Substitutions in a minibinder against a bacterial cupin protein

The target is a bacterial cupin type-2 domain-containing protein, with the sequence: MRRAALIASVLFSMPLGARAADGGSAPFAIAHASSQPPVPGGTQRFAGQVRIDPLFQPKAPSRLSGGLVTFEPGARTAWHNHPLGQTLIVSSGRGWIQAWGDERQEIAAGDVVSIPAGVKHWHGATSTSGMTHIAPQEALDSKNVNWREQVTDEQYRKP

Its binding site is a largely hydrophobic surface of β-strands bordered by loops. The binder is a helical miniprotein of 65 residues that starts as: SLRVDPRFFGALERLLADPDIPLDLAAGVAIVALRVQRRPEYRRRFPRLTRRAREALRRYRRARS

The predicted pose of the binder on its target:
């Protein structure tokens, strides 16, 4: 019997007071935004100031996770790839993204960035503007990102 | 004050309207959309977004049942 993936999705998005009455409803679990403190990105995976606001976590059999990631001006990820790919949805500000060997590109609020599986890249804010994005991703065996070396200041500044 | 750029809601709606969107991505987008649409002014401005988000979650539920 395989029922769990949708239950995880519904539980994170519905308030407890909205109890569904019909047809096999499961108990709701609500992770209110006020109860989920932001987490600093740290210096292992980021340069500059980065904040991560958890939005939803995998609950088996769902493997879907996601966070809201806020970069201060100048902040960025290390070089990395996603074995299953990643989609970024920019919610505010302006940022940069660069695949290894390619030119840096600007991204902005409203942009959807599709990063193919295995592509080594980095992303972050521009030098003058913060940037926030969401990144829903599938967390297979907790290995959804292969982190590589830091992006140097010289690499970051180069168009 | 609210810091959500209206272009973000447009992006969510376009993703949910894409017939080729991966099912897991659609569900994640739908969760975010319903979370940020709690404000009435955004519901009025993006009325299709709520409907598409609910459809995406229903599709996800059926595929995982």
């Amino acid at each position: 019997m395989r029922r769990a993936a949708l239950i995880a999705s519904v539980l994170f998005s519905m308030p407890l007071g909205a109890r569904a009455a019909d047809g096999g409803s499961a108990p709701f679990a609500i992770a209110h935004a006020s109860s989920q403190p932001p987490v600093p990105g740290g210096t292992q995976r980021f340069a500059g100031q980065v904040r991560i606001d958890p939005l939803f976590q995998p609950k088996a059999p769902s493997r879907l996770s996601g966070g809201l990631v806020t970069f201060e001006p100048g902040a960025r990820t290390a070089w990395h790839n996603h074995p299953l790919g990643q989609t970024l949805i920019v919610s505010s500000g302006r940022g940069w993204i660069q695949a290894w060997g390619d030119e840096r590109q600007e991204i902005a609020a409203g942009d959807v960035v599709s990063i193919p599986a295995g592509v080594k890249h980095w992303h972050g804010a521009t030098s003058t503007s913060g940037m926030t994005h969401i990144a829903p991703q599938e967390a297979l065996d907790s290995k959804n990102v292969n982190w590589r070396e830091q992006v140097t200041d010289e690499q970051y500044r180069k168009p | 004050s609210l810091r959500v750029d209206p272009r973000f809601f447009g992006a969510l709606e376009r993703l949910l309207a894409d017939p080729d969107i991966p099912l897991d991505l659609a569900a994640g987008v739908a969760i975010v959309a319903l979370r940020v649409q709690r404000r009435p002014e955004y519901r009025r401005r993006f009325p299709r977004l709520t409907r598409r988000a609910r459809e995406a979650l229903r599709r996800y539920r059926r595929a995982r049942s």

All structures and effects described here come from computation, not from experiment.

At the start, binder helix 1 sets F8, L12 and L15 against target I89, while helix 2 places L25 on target T87 and P136 and V32 on target I134. Each mutant is made from and compared with the template, meaning the best design so far.

Mutant 1. No effect on affinity is expected from V32I. In helix 2, isoleucine keeps valine's contact with target I134 and, being one carbon larger, also reaches target L55. The extra hydrophobic contact brings no evident advantage, and the starting design remains the template.

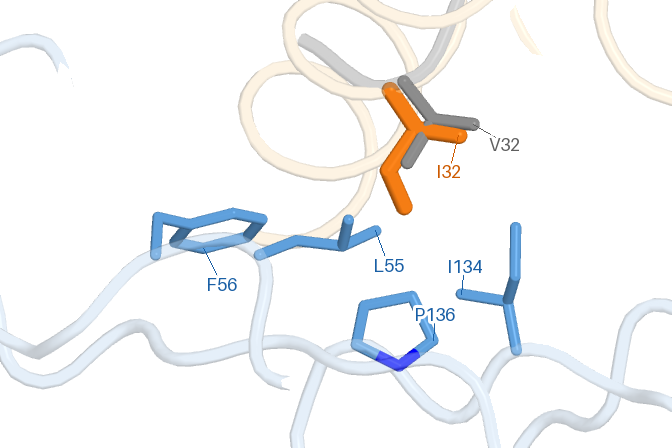
V32I beside target L55, F56, I134 and P136, with the old side chain in gray, the new one in orange and target residues in blue. These views use one predicted model apiece and draw its polar contacts as dashes; the text counts only contacts that most of the models share.

Mutant 2. Versus the template, the D5M/F8L/L12E/L57G mutant is predicted to be the weaker binder. It cannot be placed reliably on the target and is dropped. In the template, binder F8 and L12 both cover target I89, D5 touches target A109, and L57 has no steady partner. A smaller side chain and a new charge beside I89 could disturb that hydrophobic patch, but no substitution is isolated.

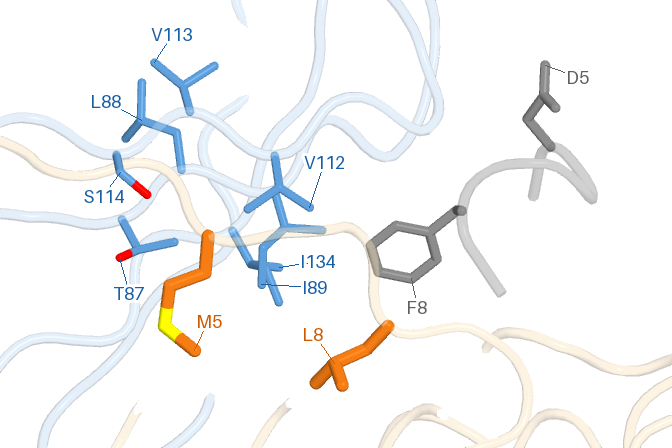
F8L and D5M, superimposed on the template's pose, near target T87, I89, V112 and I134.

Mutant 3. For the binder carrying R35V and R61Y, modelled association is favored over the template. In helix 2, valine gives up arginine's hydrogen bond to the backbone of target L55 and only grazes that residue. In helix 4, tyrosine lies against target loop residues P61 and S62, where arginine had no lasting contact. The binder shifts: its F8 leaves target V90, and its Y60 trades a hydrogen bond to target S62 for contact with target L64. Aromatic rings stack well on proline, which may contribute. Both substitutions are carried forward.

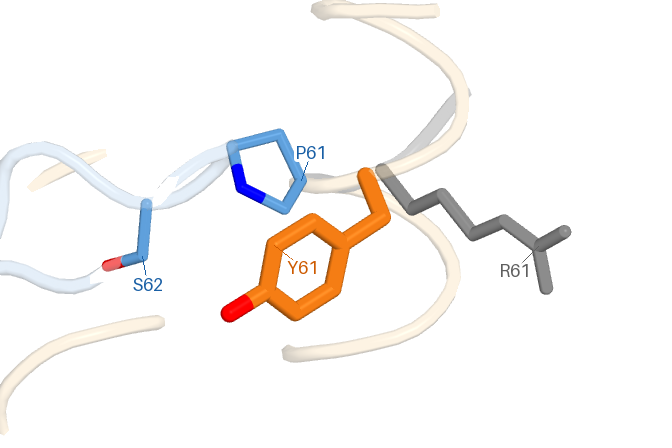
R61Y beside target P61 and S62, with the two binders superimposed.

Mutant 4. With F8V in place, the binder is predicted to fall far short of the template. The phenylalanine in helix 1 spans target I89, S91 and I134, whereas the valine mutant has no dependable binding mode. Valine is probably too short to fill this hydrophobic space, and F8 stays.

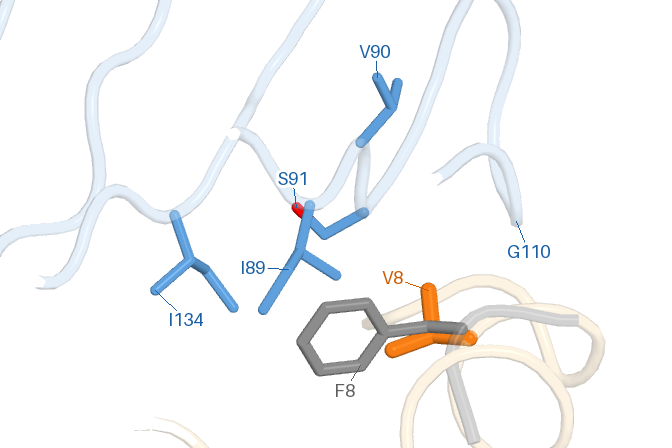
F8V among target I89, V90, S91, G110 and I134.

Mutant 5. Little effect on affinity is expected from D24S with I31E, both in helix 2. Serine touches target E138, whereas aspartate only brushed target L64. Glutamate loses isoleucine's contact with target L64 but still rests on target F56, presumably through its methylene groups. The template is unchanged.

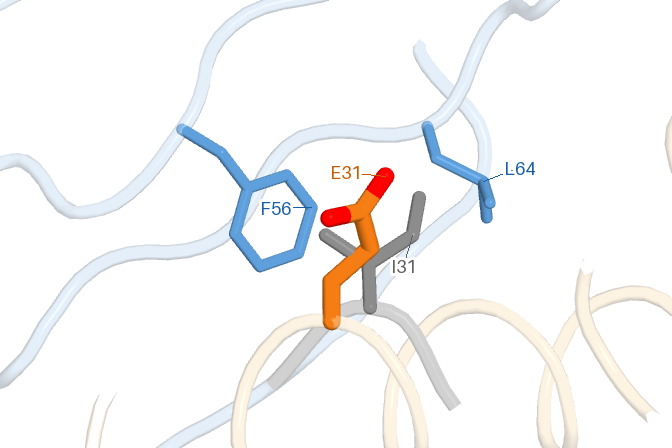
I31E beside target F56 and L64.

Mutant 6. Versus the template, F8V with I31E is expected to bind far more weakly. The complex becomes uncertain, so the contacts of binder F8 around target I89 and of binder I31 with target F56 have no clear replacement. F8V is the likely cause, since it does similar harm alone and I31E is tolerated in mutant 5. Neither is kept.

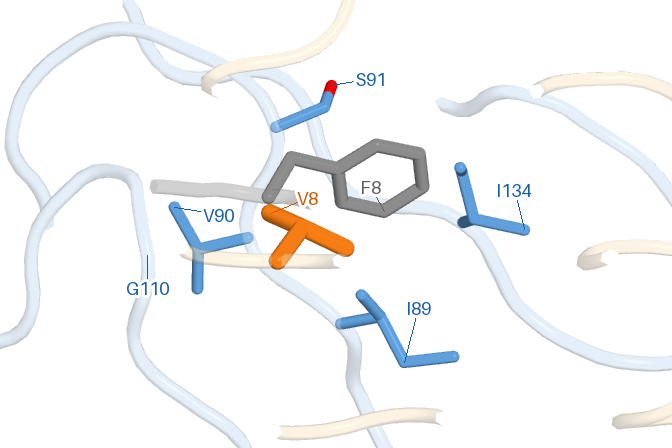
F8V with target I89, S91 and I134.

Mutant 7. For the binder carrying D24N, I31Y, Y60M and Y61L, computed association is disfavored relative to the template, which is retained. No reliable placement emerges. Binder D24 has little contact to lose, but I31 meets target F56 and L64, and the helix 4 tyrosines cover target P61, S62 and L64. Either crowding at position 31 or the loss of the two rings could be responsible.

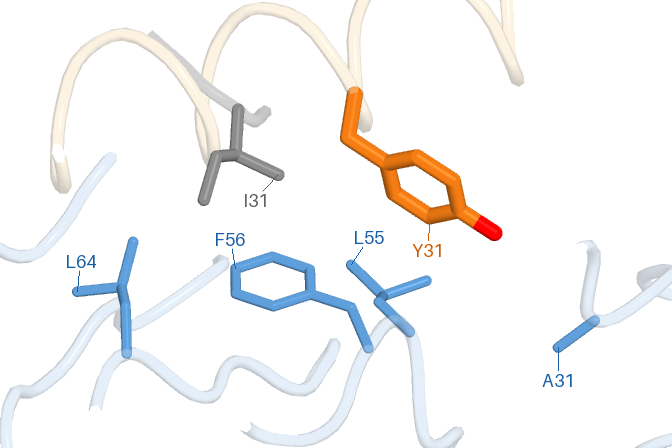
I31Y near target A31, L55, F56 and L64.

Mutant 8. With L25D in place, the binder is predicted to underperform the template by a wide margin. Leucine in helix 2 lies on target T87 and P136, and the aspartate mutant finds no convincing position. A carboxylate would probably have to shed water against these largely nonpolar groups without compensation. L25 stays.

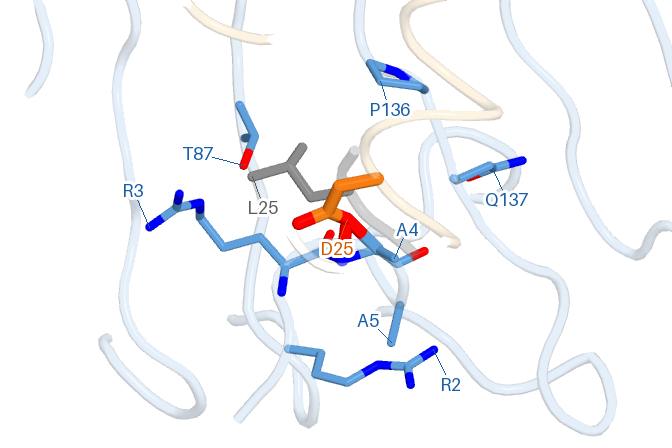
L25D near target T87, P136 and Q137.

Mutant 9. The predicted effect of F8Y with L25Q on affinity is strongly detrimental, and the pair is discarded. Both add polar groups at hydrophobic contacts, one facing target I89 and I134, the other target T87 and P136. Burying either may be costly, but the modelled complex is unreliable and their shares cannot be separated.

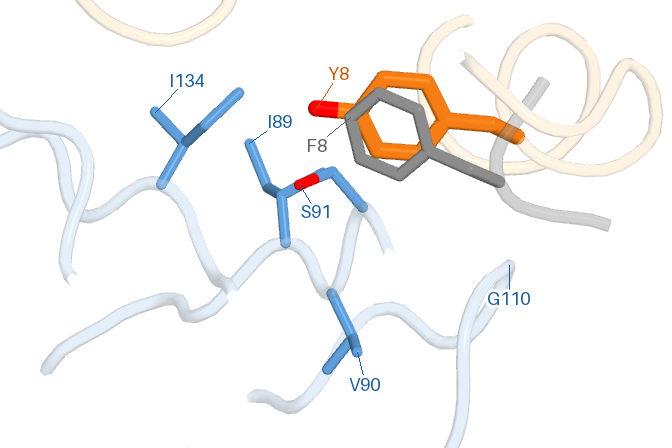
F8Y among target I89, V90, S91, G110 and I134.

Mutant 10. Versus the template, G10P with R64L is predicted to be the stronger binder. The pose moves, and leucine in helix 4 settles on target P61 and S62, where arginine had no steady contact. Position 10 in helix 1 engages the target neither before nor after. Wider nonpolar coverage of the loop is a plausible cause, although proline could act by stiffening the backbone. Both enter the template.

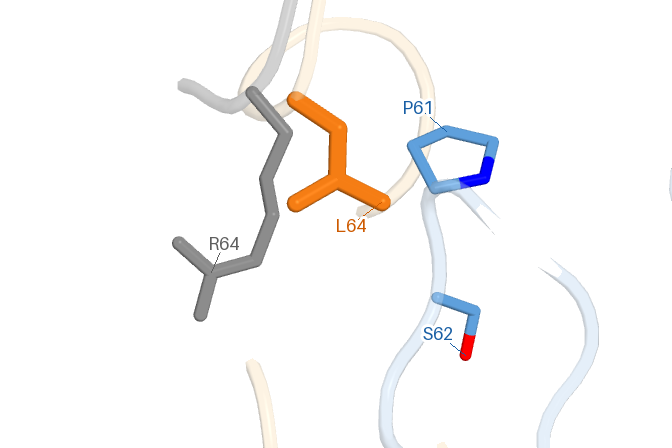
R64L beside target P61 and S62.

Mutant 11. For the binder carrying L57Y, modelled association is disfavored relative to the template. Leucine in helix 4 now touches target F28, and tyrosine does not hold that contact. The binder also shifts, taking its R7 off target A109. The larger ring may fit poorly here, and L57 is retained.

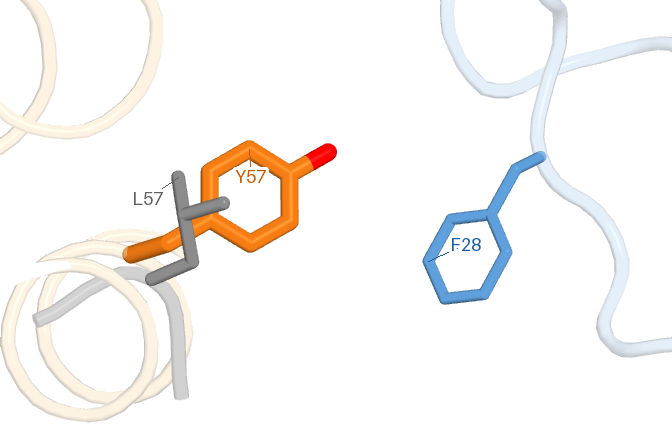
L57Y near target F28.

Mutant 12. With F8D and I31E in place, the binder is expected to trail far behind the template, and its position is unresolved. Binder F8 had covered target I89, S91 and I134, and binder I31 target F56. Given the tolerance of I31E in mutant 5, the short, charged aspartate in a hydrophobic site is the likelier cause. The pair is dropped.

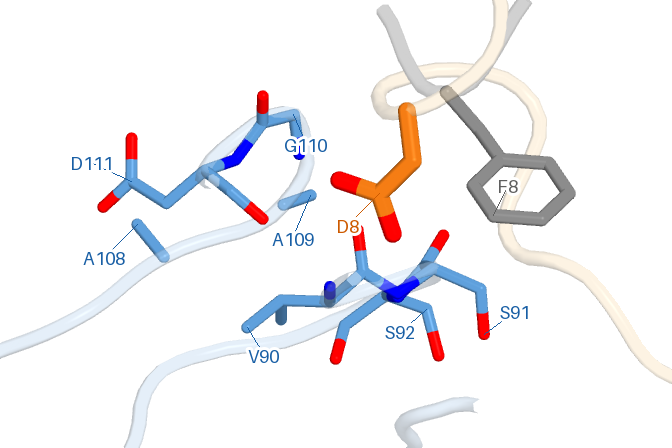
F8D, superimposed on the template's pose, near target V90, S91, A109 and G110.

Mutant 13. The computed effect of D5F with Y61V on affinity is severely detrimental, so the template stands. Binder D5, in a loop, touches target A109 and shares a backbone hydrogen bond with target S91, while binder Y61 meets target F28 and S62. The mutant yields no trustworthy complex. Phenylalanine might distort the loop, or valine might lack the reach of tyrosine.

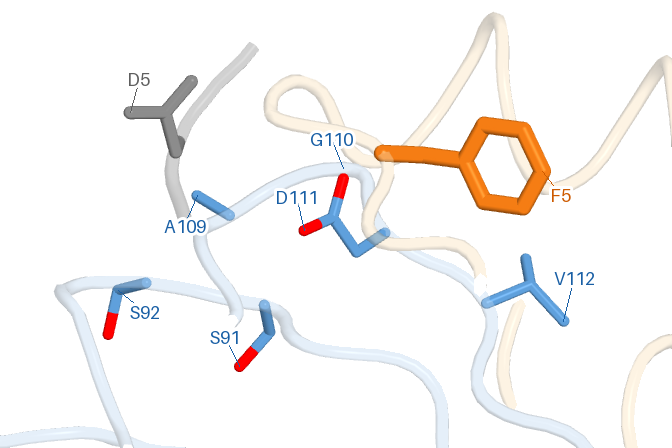
D5F, superimposed on the template's pose, near target S91, S92, A109 and G110.

Mutant 14. Versus the template, D5L with L57I is predicted to be much the weaker binder and is not kept. The original residues touch target S91 and A109 (from D5) and target F28 (from L57), but the new contacts cannot be assigned. Aspartate often stabilizes the start of a helix, a role leucine could not fill ahead of helix 1. The altered branching at position 57 may also matter.

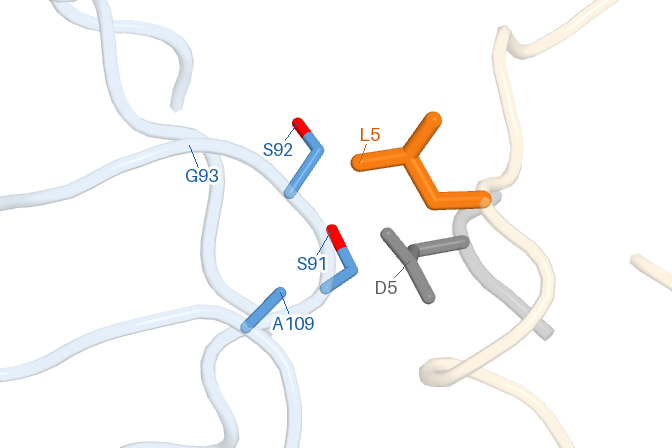
D5L near target S91, S92, G93 and A109.

Mutant 15. For the binder carrying F9P, I31E, V32I and Q37F, predicted association is favored over the template. Binder I32 adds target F56 and P136 to valine's contacts with L55 and I134, binder E31 stays on target F56, and positions 9 and 37 remain without steady partners. As the pose adjusts, binder V35 gains target L55, while binder V4 and D5 lose their contacts with target S91. Fuller packing by helix 2 may help, but V32I alone is neutral in mutant 1, so the gain can be credited only to the set. All four are carried forward.

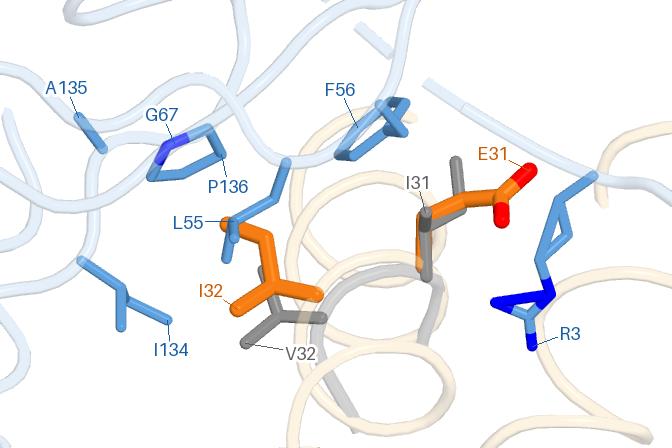
V32I and I31E near target L55, F56, I134 and P136, with the two binders superimposed.

Mutant 16. With E31D in place, the binder is predicted to underperform the template greatly and has no well-defined pose. Aspartate keeps the charge but is one methylene shorter. Since isoleucine and glutamate both reach target F56, the position appears to depend on nonpolar reach more than on charge. E31 stays.

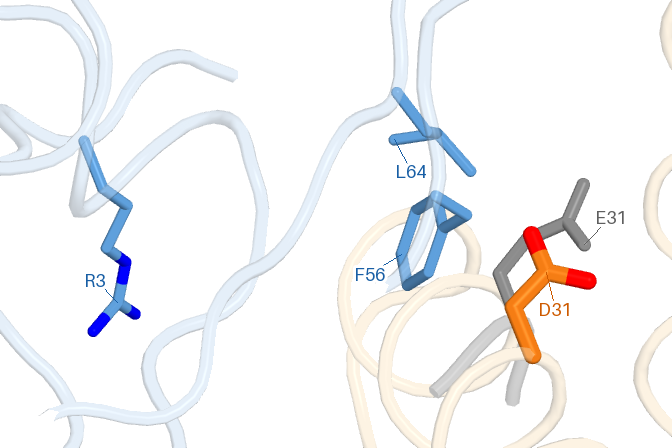
E31D near target R3, F56 and L64.

Mutant 17. The predicted effect of F8I on affinity is beneficial, and the mutant becomes the template. Isoleucine keeps target I89 but exchanges target S91 and I134 for G110 and V112. In the shifted pose, binder D5 moves from target A109 to G110, binder A11 moves from target G110 to V112, and binder R7 hydrogen-bonds to the backbone of target A109. A ring is thus dispensable here. Isoleucine may supply bulk that valine lacks, although the two are tested on different templates.

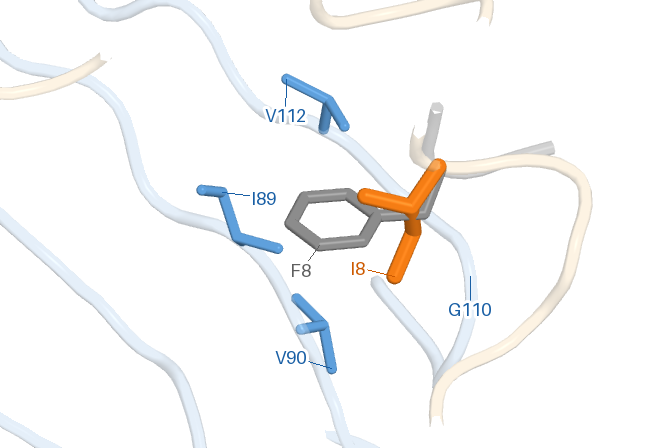
F8I among target I89, V90, G110 and V112, with the two binders superimposed.

Mutant 18. Versus the template, the L25T/G28Y/E31V/V35M mutant is expected to be a far weaker binder. It has no credible placement and is discarded. All four positions face the target from helix 2: L25 meets target G85 and Q86, E31 and V35 share target F56, and G28 skims target F56, L64 and P136. Tyrosine in place of glycine could push the helix away, though the other substitutions may contribute.

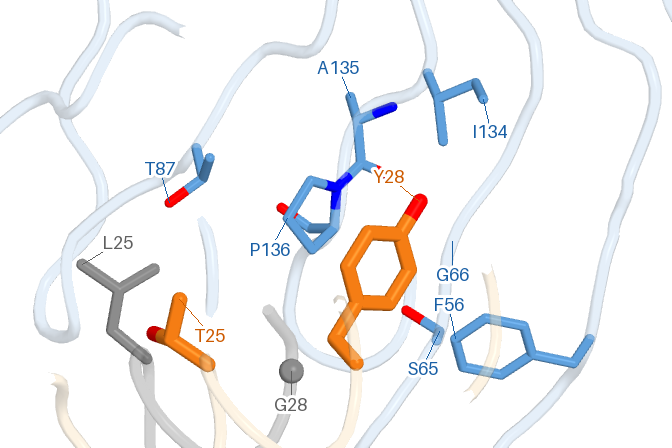
G28Y and L25T near target F56, T87, I134 and P136.

The best design is mutant 17, which is predicted to bind far better than the start and has a confidently modelled interface. It carries F8I, F9P, G10P, I31E, V32I, R35V, Q37F, R61Y and R64L, giving the sequence: SLRVDPRIPPALERLLADPDIPLDLAAGVAEIALVVFRRPEYRRRFPRLTRRAREALRRYYRALS

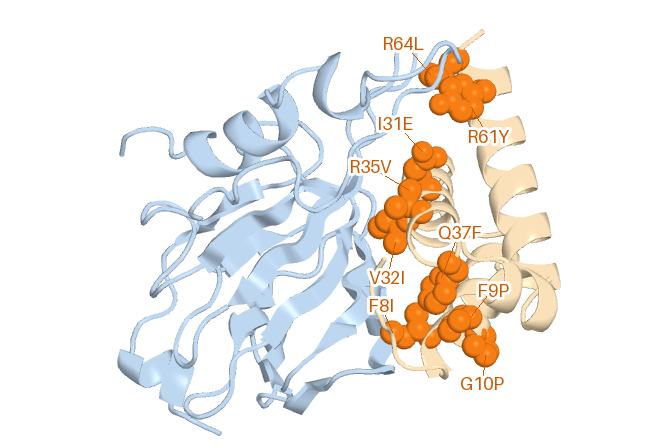
The whole final complex, with the target in pale blue, the binder in pale orange and side chains that differ from the start as orange spheres.

For this target, the predictions favor mostly nonpolar contact from three helices. Helix 1 covers target I89 and V112 with L12 and a sizeable hydrophobic residue at position 8, preferably isoleucine. Helix 2 does best with leucine at 25, aliphatic residues at 32 and 35 over target L55 and F56, and a side chain at 31 that can rest on target F56, such as glutamate or isoleucine. Helix 4 covers the target's P61–L64 loop with tyrosines at 60 and 61 and leucine at 64. The predictions disfavor valine at binder position 8, aspartate at 25 or 31, and tyrosine at 57. Less directly, from combined substitutions, they also argue against polar residues at 8, hydrophobic replacements for D5, and bulk at the binder's G28.